The target is a stress protein from Staphylococcaceae.

Target sequence: MKIKLLSATILSTTLLLTACGGNEGKNDAQTEQKQKEVTIDTLIKSFDDKGLSVKDVKKMSHEDFGPAPMKSKEAKQFVVEKDMNARLFYYDNENDLKEMKKYYDQLGKESAMLFSHTYAKGKFLIQANGSIDEKVFKKYTDVMDKEIK

Starting minibinder: DEEIRKLKKYIRKKLKKFLKETKGNRKKAVEKLMEAIKKDPKKAKLFKEHKNKFIDFIIDFFASYAN

Modelled complex:
């Protein structure tokens, strides 16, 4: 009779191994790989998760840029501080990104009133209102550095 | 909101005109715009109250216009 109790203990150990679900961990890893794809929306979520302001997220359109065609594939605007917006752009063509960044930077050199913060990483460009504090802007670019490979 | 929209239309129209007059000189075009806005107390007040919004709009105008 005591030997049967020992066998029940072994079965309990087997159940623990089955309940560990090592195969479920691999499935979670596959989901994590899928979630590692970086988009404008995942970056905005990452900003929010870090406690950075991303209020009033708005998709940008051609009407926001006037008569010229929008060269970015996607762009969204959000509020960083009252009346101080940031724009996050995704480009299929990195040369178009570089040209846009250069253009923003040239505007700021020509006129201090037209200065804006810019940062590029991979195929993403962030541009933010120049009245935003540089240390605040760095918090966003630090997130971009972390998330964009 | 409607007043902001109207001032944006005014700014776009004036910047197109002033860019032609200044032969593409964006700094001088903006100086002319600010002089024109100052002449209208209602526009001057609205611009000041929403300064960052109108500056973003001006930046976006030039970025799109230079394509």
């Amino acid at each position: 009779m005591k030997i049967k109790l020992l066998s029940a203990t072994i079965l309990s150990t087997t159940l623990l191994l089955t309940a560990c679900g090592g195969n479920e961990g691999k499935n979670d890893a596959q989901t994590e790989q899928k979630q590692k794809e970086v988009t404008i929306d995942t970056l905005i979520k990452s900003f929010d998760d870090k406690g950075l302001s991303v209020k009033d997220v708005k998709k940008m359109s051609h009407e926001d840029f006037g008569p010229a065609p929008m060269k970015s594939k996607e762009a969204k605007q959000f509020v960083v501080e009252k009346d101080m917006n940031a724009r996050l752009f995704y480009y299929d063509n990195e040369n178009d990104l570089k040209e846009m960044k250069k253009y923003y930077d040239q505007l700021g050199k020509e006129s201090a009133m037209l200065f804006s913060h810019t940062y590029a990483k991979g195929k993403f460009l962030i541009q933010a209102n120049g009245s935003i504090d540089e240390k605040v802007f760095k918090k966003y670019t630090d997130v971009m550095d972390k998330e964009i490979k | 909101d409607e007043e902001i929209r109207k001032l944006k239309k005014y700014i776009r129209k004036k910047l197109k005109k002033f860019l032609k007059e200044t032969k593409g000189n964006r700094k001088k075009a903006v100086e002319k715009l600010m002089e024109a806005i100052k002449k209208d107390p209602k526009k001057a007040k609205l611009f000041k109250e929403h300064k960052n919004k109108f500056i973003d709009f001006i930046i976006d105008f030039f970025a799109s216009y230079a394509n």

All structures and binding effects described here were predicted by computer, and none was measured.

## Mutant 1: A63I

With A63I, the modelled interface improved. Ala63, in the binder's fourth helix, had touched only the target's Tyr104, whereas isoleucine also reached Met100, Tyr103 and Leu107 on the same target helix. The larger side chain probably filled out a hydrophobic patch that alanine left underused. This became the best design so far.

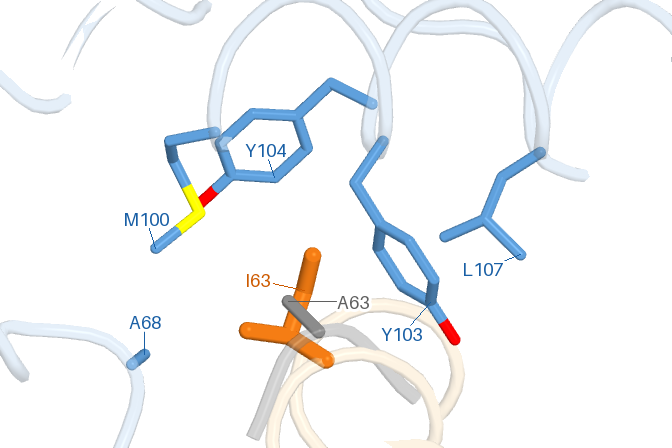
A63I beside target Met100, Tyr103, Tyr104 and Leu107, with the old side chain gray, the new one orange and target residues blue. Throughout, dashed lines are the polar contacts of just the one model drawn; the description keeps to bonds found in a majority of the models.

## Mutant 2: N52Y

N52Y, also in helix 4, left predicted binding essentially unchanged. Tyrosine kept asparagine's packing against the target's Asp83 and Met84, but lost the hydrogen bonds to Asn129 and Ser131. The ring's extra surface may have offset that loss. The change was not kept.

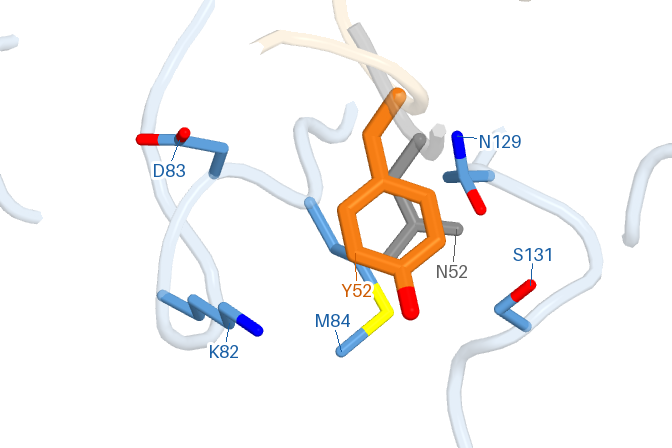
N52Y with target Asp83, Met84, Asn129 and Ser131.

## Mutant 3: R26N, F62I, S64D

Together, R26N, F62I and S64D made little difference to predicted binding. In binder helix 2, Asn26 replaced arginine's salt bridge to target Glu110 with a hydrogen bond. Ile62 still touched target Leu107 but no longer Leu114, while Asp64 gained a hydrogen bond to the backbone of target Ala68. Gains and losses may have cancelled, and none of the changes was retained.

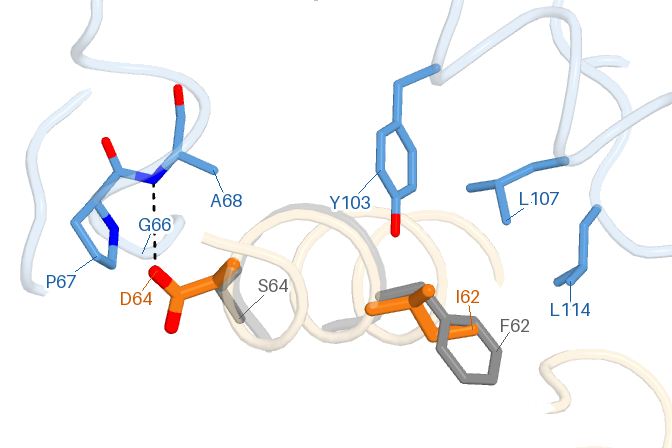
S64D and F62I with target Pro67, Ala68, Leu107 and Leu114.

## Mutant 4: D56N

D56N was predicted to diminish binding sharply and was discarded. Asp56, in helix 4, had hydrogen-bonded to Asn85 and Asn129 on the target's strands. Asparagine lost the bond to Asn129, although it packed against Arg87. Since the two side chains are nearly the same shape, the negative charge near Arg87 probably mattered.

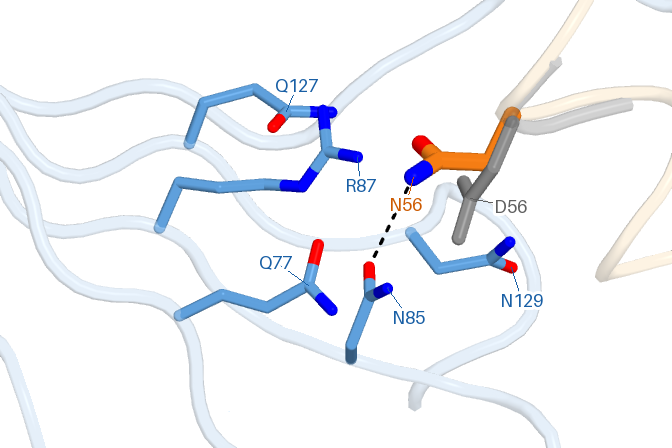
D56N with target Asn85, Arg87 and Asn129.

## Mutant 5: D56K

The modelled interface deteriorated with D56K. Lysine lost aspartate's hydrogen bonds and put a positive charge near target Arg87, and the binder's Asn52 lost contact with target Asn129. This again suggested a preference for an acid, though the contacts did not explain why lysine cost less than asparagine. Asp56 stayed.

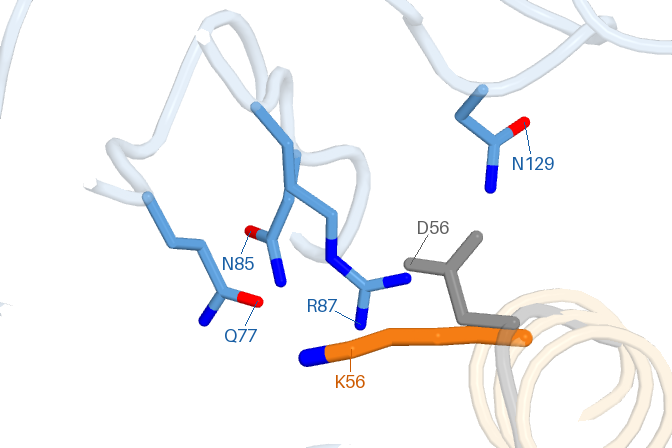
D56K with target Asn85, Arg87 and Asn129.

## Mutant 6: D56E, I63E, A66E

Predicted binding was reduced by the combination of D56E, I63E and A66E. Glu56 preserved aspartate's hydrogen bonds. Glu63 and Glu66 formed hydrogen bonds with the target's Tyr104 and Tyr103, respectively, but position 63 no longer touched Leu107. Placing charges on this hydrophobic patch was a plausible cost, though no change was tested alone. All were dropped.

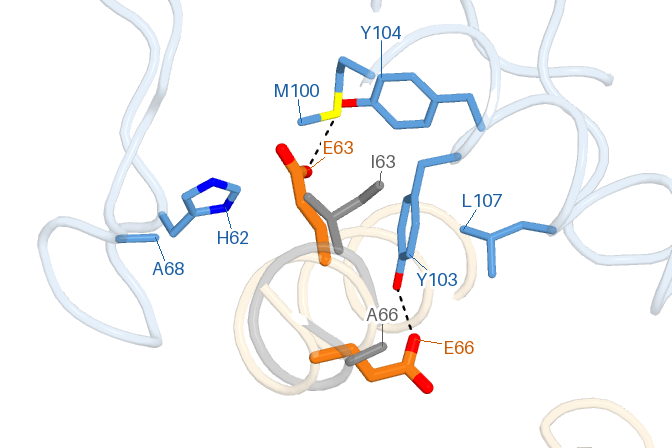
I63E and A66E with target Met100, Tyr103, Tyr104 and Leu107.

## Mutant 7: R26Q, K27N, F62L

The mutant carrying R26Q, K27N and F62L had reduced predicted binding and was set aside. Gln26 hydrogen-bonded to target Tyr103 but gave up the Glu110 salt bridge, while Asn27 gained a hydrogen bond to Glu110. Leu62 lost phenylalanine's packing on target Leu107 and Leu114. The new polar contacts apparently did not make up for these losses.

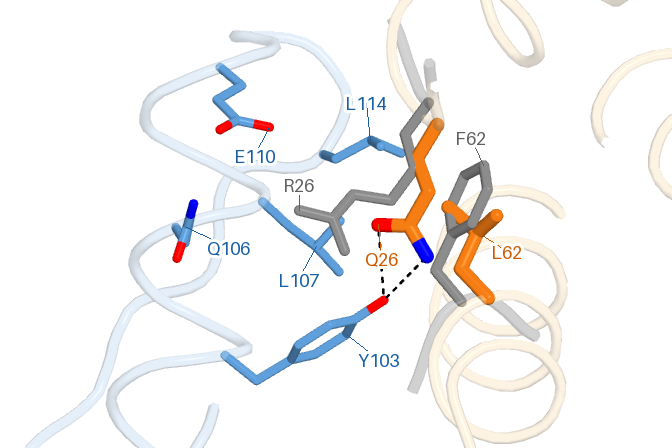
R26Q and F62L with target Tyr103, Leu107, Glu110 and Leu114.

## Mutant 8: N52F, D56E, D60A

When N52F, D56E and D60A were combined in helix 4, the modelled interface deteriorated. Phe52 lost the hydrogen bonds to target Asn129 and Ser131, as tyrosine had without evident harm. Ala60 lost aspartate's salt bridge to target Arg87, although Glu56 formed one. Removing Asp60 may have been the cost, but this was not isolated. The mutant was not carried forward.

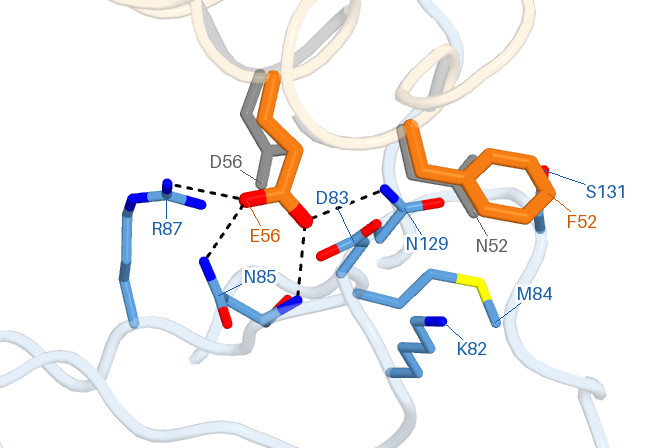
N52F and D56E with target Asp83, Met84, Asn85, Arg87, Asn129 and Ser131.

## Mutant 9: M34I, I59V, I63V

M34I, I59V and I63V were jointly predicted to diminish binding. Ile34, in helix 2, still packed on target Met113, and Val59 still met Tyr104 and Leu114. Val63, however, fell short of target Leu107, and the binder's Asp56 lost its bond to Asn129 while gaining a salt bridge to Arg87. The shorter valines probably filled the hydrophobic surface less well. Mutant 1 remained the best design so far.

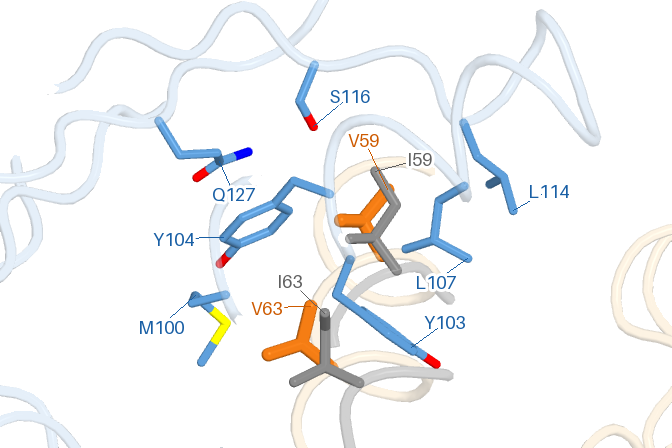
I63V and I59V with target Met100, Tyr103, Tyr104, Leu107 and Leu114.

## Mutant 10: R26F, I55V, F62N

Predicted binding was greatly reduced with R26F, I55V and F62N, and the mutant was dropped. Phe26 packed on target Leu107 and Leu114 but could not form the Glu110 salt bridge. Asn62 left those leucines for Tyr103, while Val55 kept the contact with target Met113. Losing a charge pair and making a hydrophobic position polar could both have contributed.

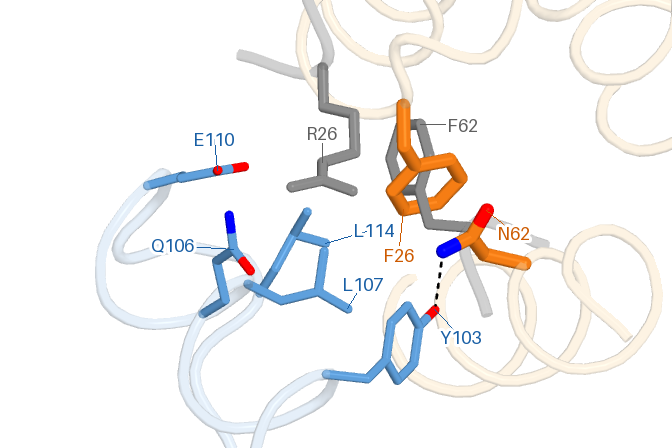
R26F and F62N with target Tyr103, Leu107, Glu110 and Leu114.

## Mutant 11: K27L, D56E, I59L

With K27L, D56E and I59L, the modelled interface deteriorated markedly. Position 27 only grazed the target before and after, and Glu56 kept the hydrogen bonds and added a salt bridge to Arg87. Leu59 lost contact with target Tyr104, and binder Asn52 lost its backbone hydrogen bond with Asn129. Isoleucine's branching may fit position 59 better, but the contacts did not fully explain so large a drop. Nothing was kept.

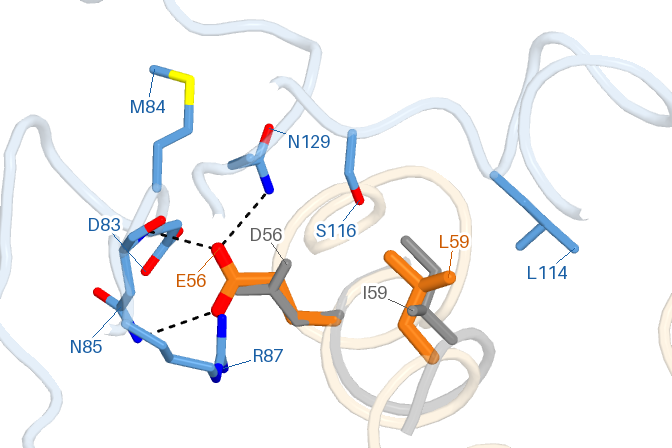
D56E and I59L with target Asn85, Arg87, Leu114 and Asn129.

## Mutant 12: H50R, S64A, N67Q

H50R, S64A and N67Q together were predicted to boost binding. In the loop before helix 4, His50 had only brushed target Asp83, whereas arginine formed a salt bridge with it, despite lying near Lys82. Ala64 packed on target His62 and Phe65, where serine had made little contact. At the binder's C-terminus, Asn67 had had no stable partner, but the longer glutamine hydrogen-bonded to target His62 and the Lys71 backbone and packed on Met100.

The binder's Arg12 and Phe57 also engaged target Asp64, and Asp56 gained a salt bridge to Arg87. A wider grip on the target's loops probably helped, though no single change could be credited. This became the best design so far.

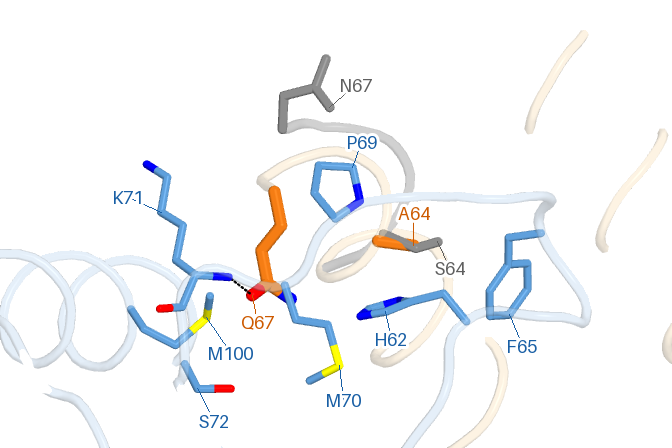
N67Q and S64A with target His62, Phe65, Lys71 and Met100, with the old binder laid onto the new pose.

## Mutant 13: K53L, D56E, F62L

Against mutant 12, K53L, D56E and F62L left predicted binding about unchanged. Leu53 packed on target Asp83 without lysine's salt bridge, and Leu62 retained Leu107 but lost Leu114. Glu56 reproduced aspartate's polar contacts, suggesting that either acid could serve here. None of the changes was adopted.

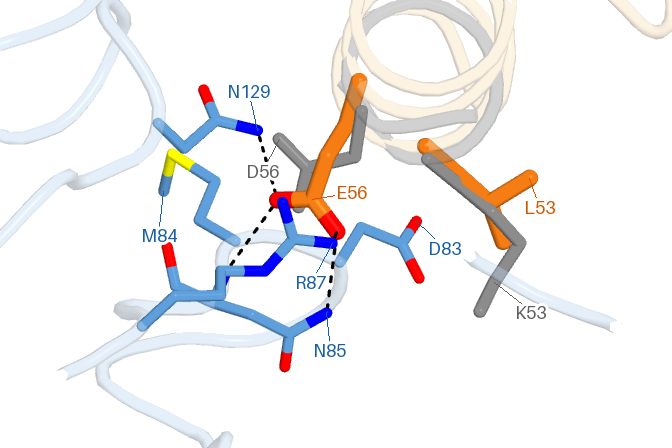
D56E and K53L with target Asp83, Asn85, Arg87 and Asn129.

## Mutant 14: Y65L

Predicted binding was effectively unchanged by Y65L. Although position 65 lies in helix 4, neither side chain made lasting contact with the target, which probably explained the tolerance. Tyrosine was retained.

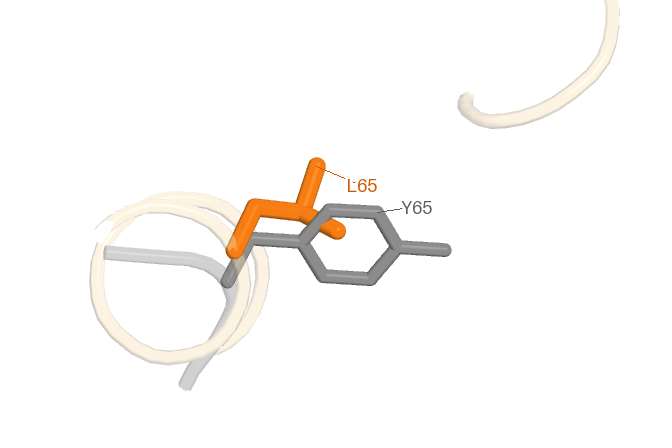
Y65L, with no target residue close enough to be drawn.

## Mutant 15: K51Y

K51Y had no clear effect on predicted binding and was not kept. Lys51, in helix 4, had made no stable contact, whereas tyrosine packed on target Met113. Elsewhere, binder Arg12 lost its contacts with the target and Asp56 its salt bridge to Arg87, perhaps offsetting the added packing.

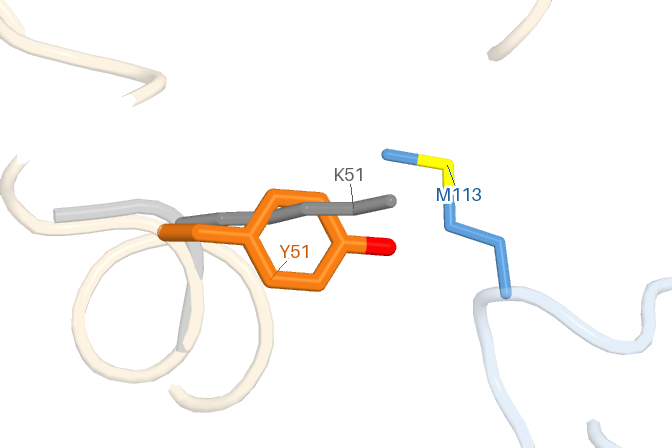
K51Y with target Met113.

## Mutant 16: K13R

After K13R, predicted binding was again about unchanged. This change in binder helix 1 preserved the charge, and neither residue engaged the target consistently. Lysine stayed.

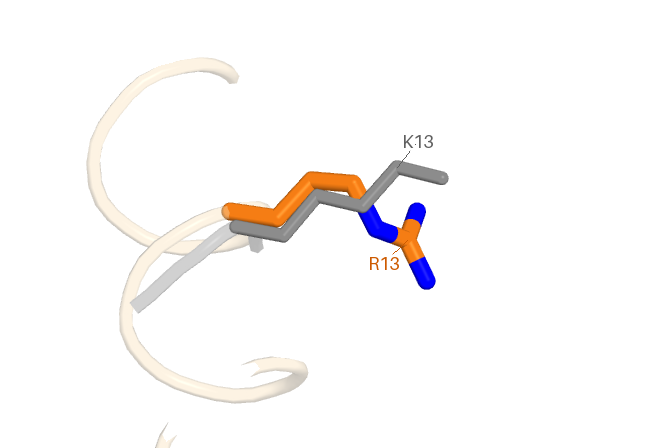
K13R, with no target residue near enough to be shown.

## The resulting design

The best design overall was mutant 12, carrying H50R, A63I, S64A and N67Q. Its predicted binding was greatly improved over the starting design, and its interface was modelled with confidence.

Final sequence: DEEIRKLKKYIRKKLKKFLKETKGNRKKAVEKLMEAIKKDPKKAKLFKERKNKFIDFIIDFFIAYAQ

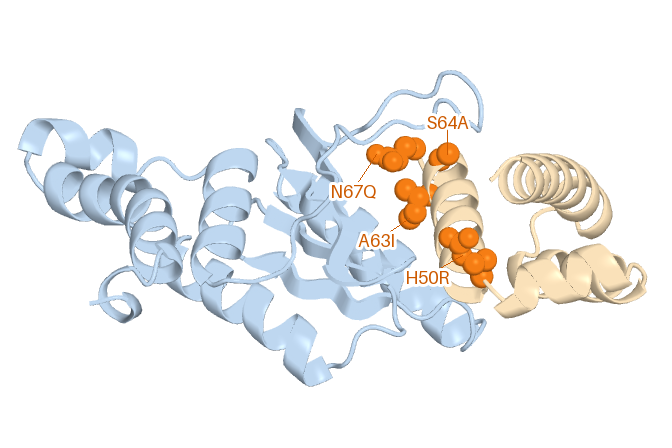
The whole final complex, with the target pale blue, the binder pale orange and side chains that differ from the start as orange spheres.

## What the predictions favor

The predictions favor a binder whose fourth helix covers the target's Met100, Tyr103, Tyr104, Leu107, Met113 and Leu114 with hydrophobic side chains, here Ile55, Ile58, Ile59, Phe62 and Ile63. Isoleucine at 63 was the only change predicted to help on its own. Mutants with valine or glutamate at 63, valine or leucine at 59, or asparagine at 62 fared worse, though all carried other changes. Aliphatic replacements for Phe62 were sometimes tolerated.

Facing the target's Asn85, Arg87 and Asn129, the predictions favor an acid at binder position 56, with asparagine and lysine to be avoided. Asp60, paired with target Arg87, and Arg26, paired with Glu110, appear worth keeping on weaker evidence, while position 52 tolerated tyrosine.

At the edges, the favored combination is Arg50 beside target Asp83, a small Ala64 against His62 and Phe65, and Gln67 reaching His62 and Lys71. Changes at binder positions 13, 51 and 65 offered no predicted gain.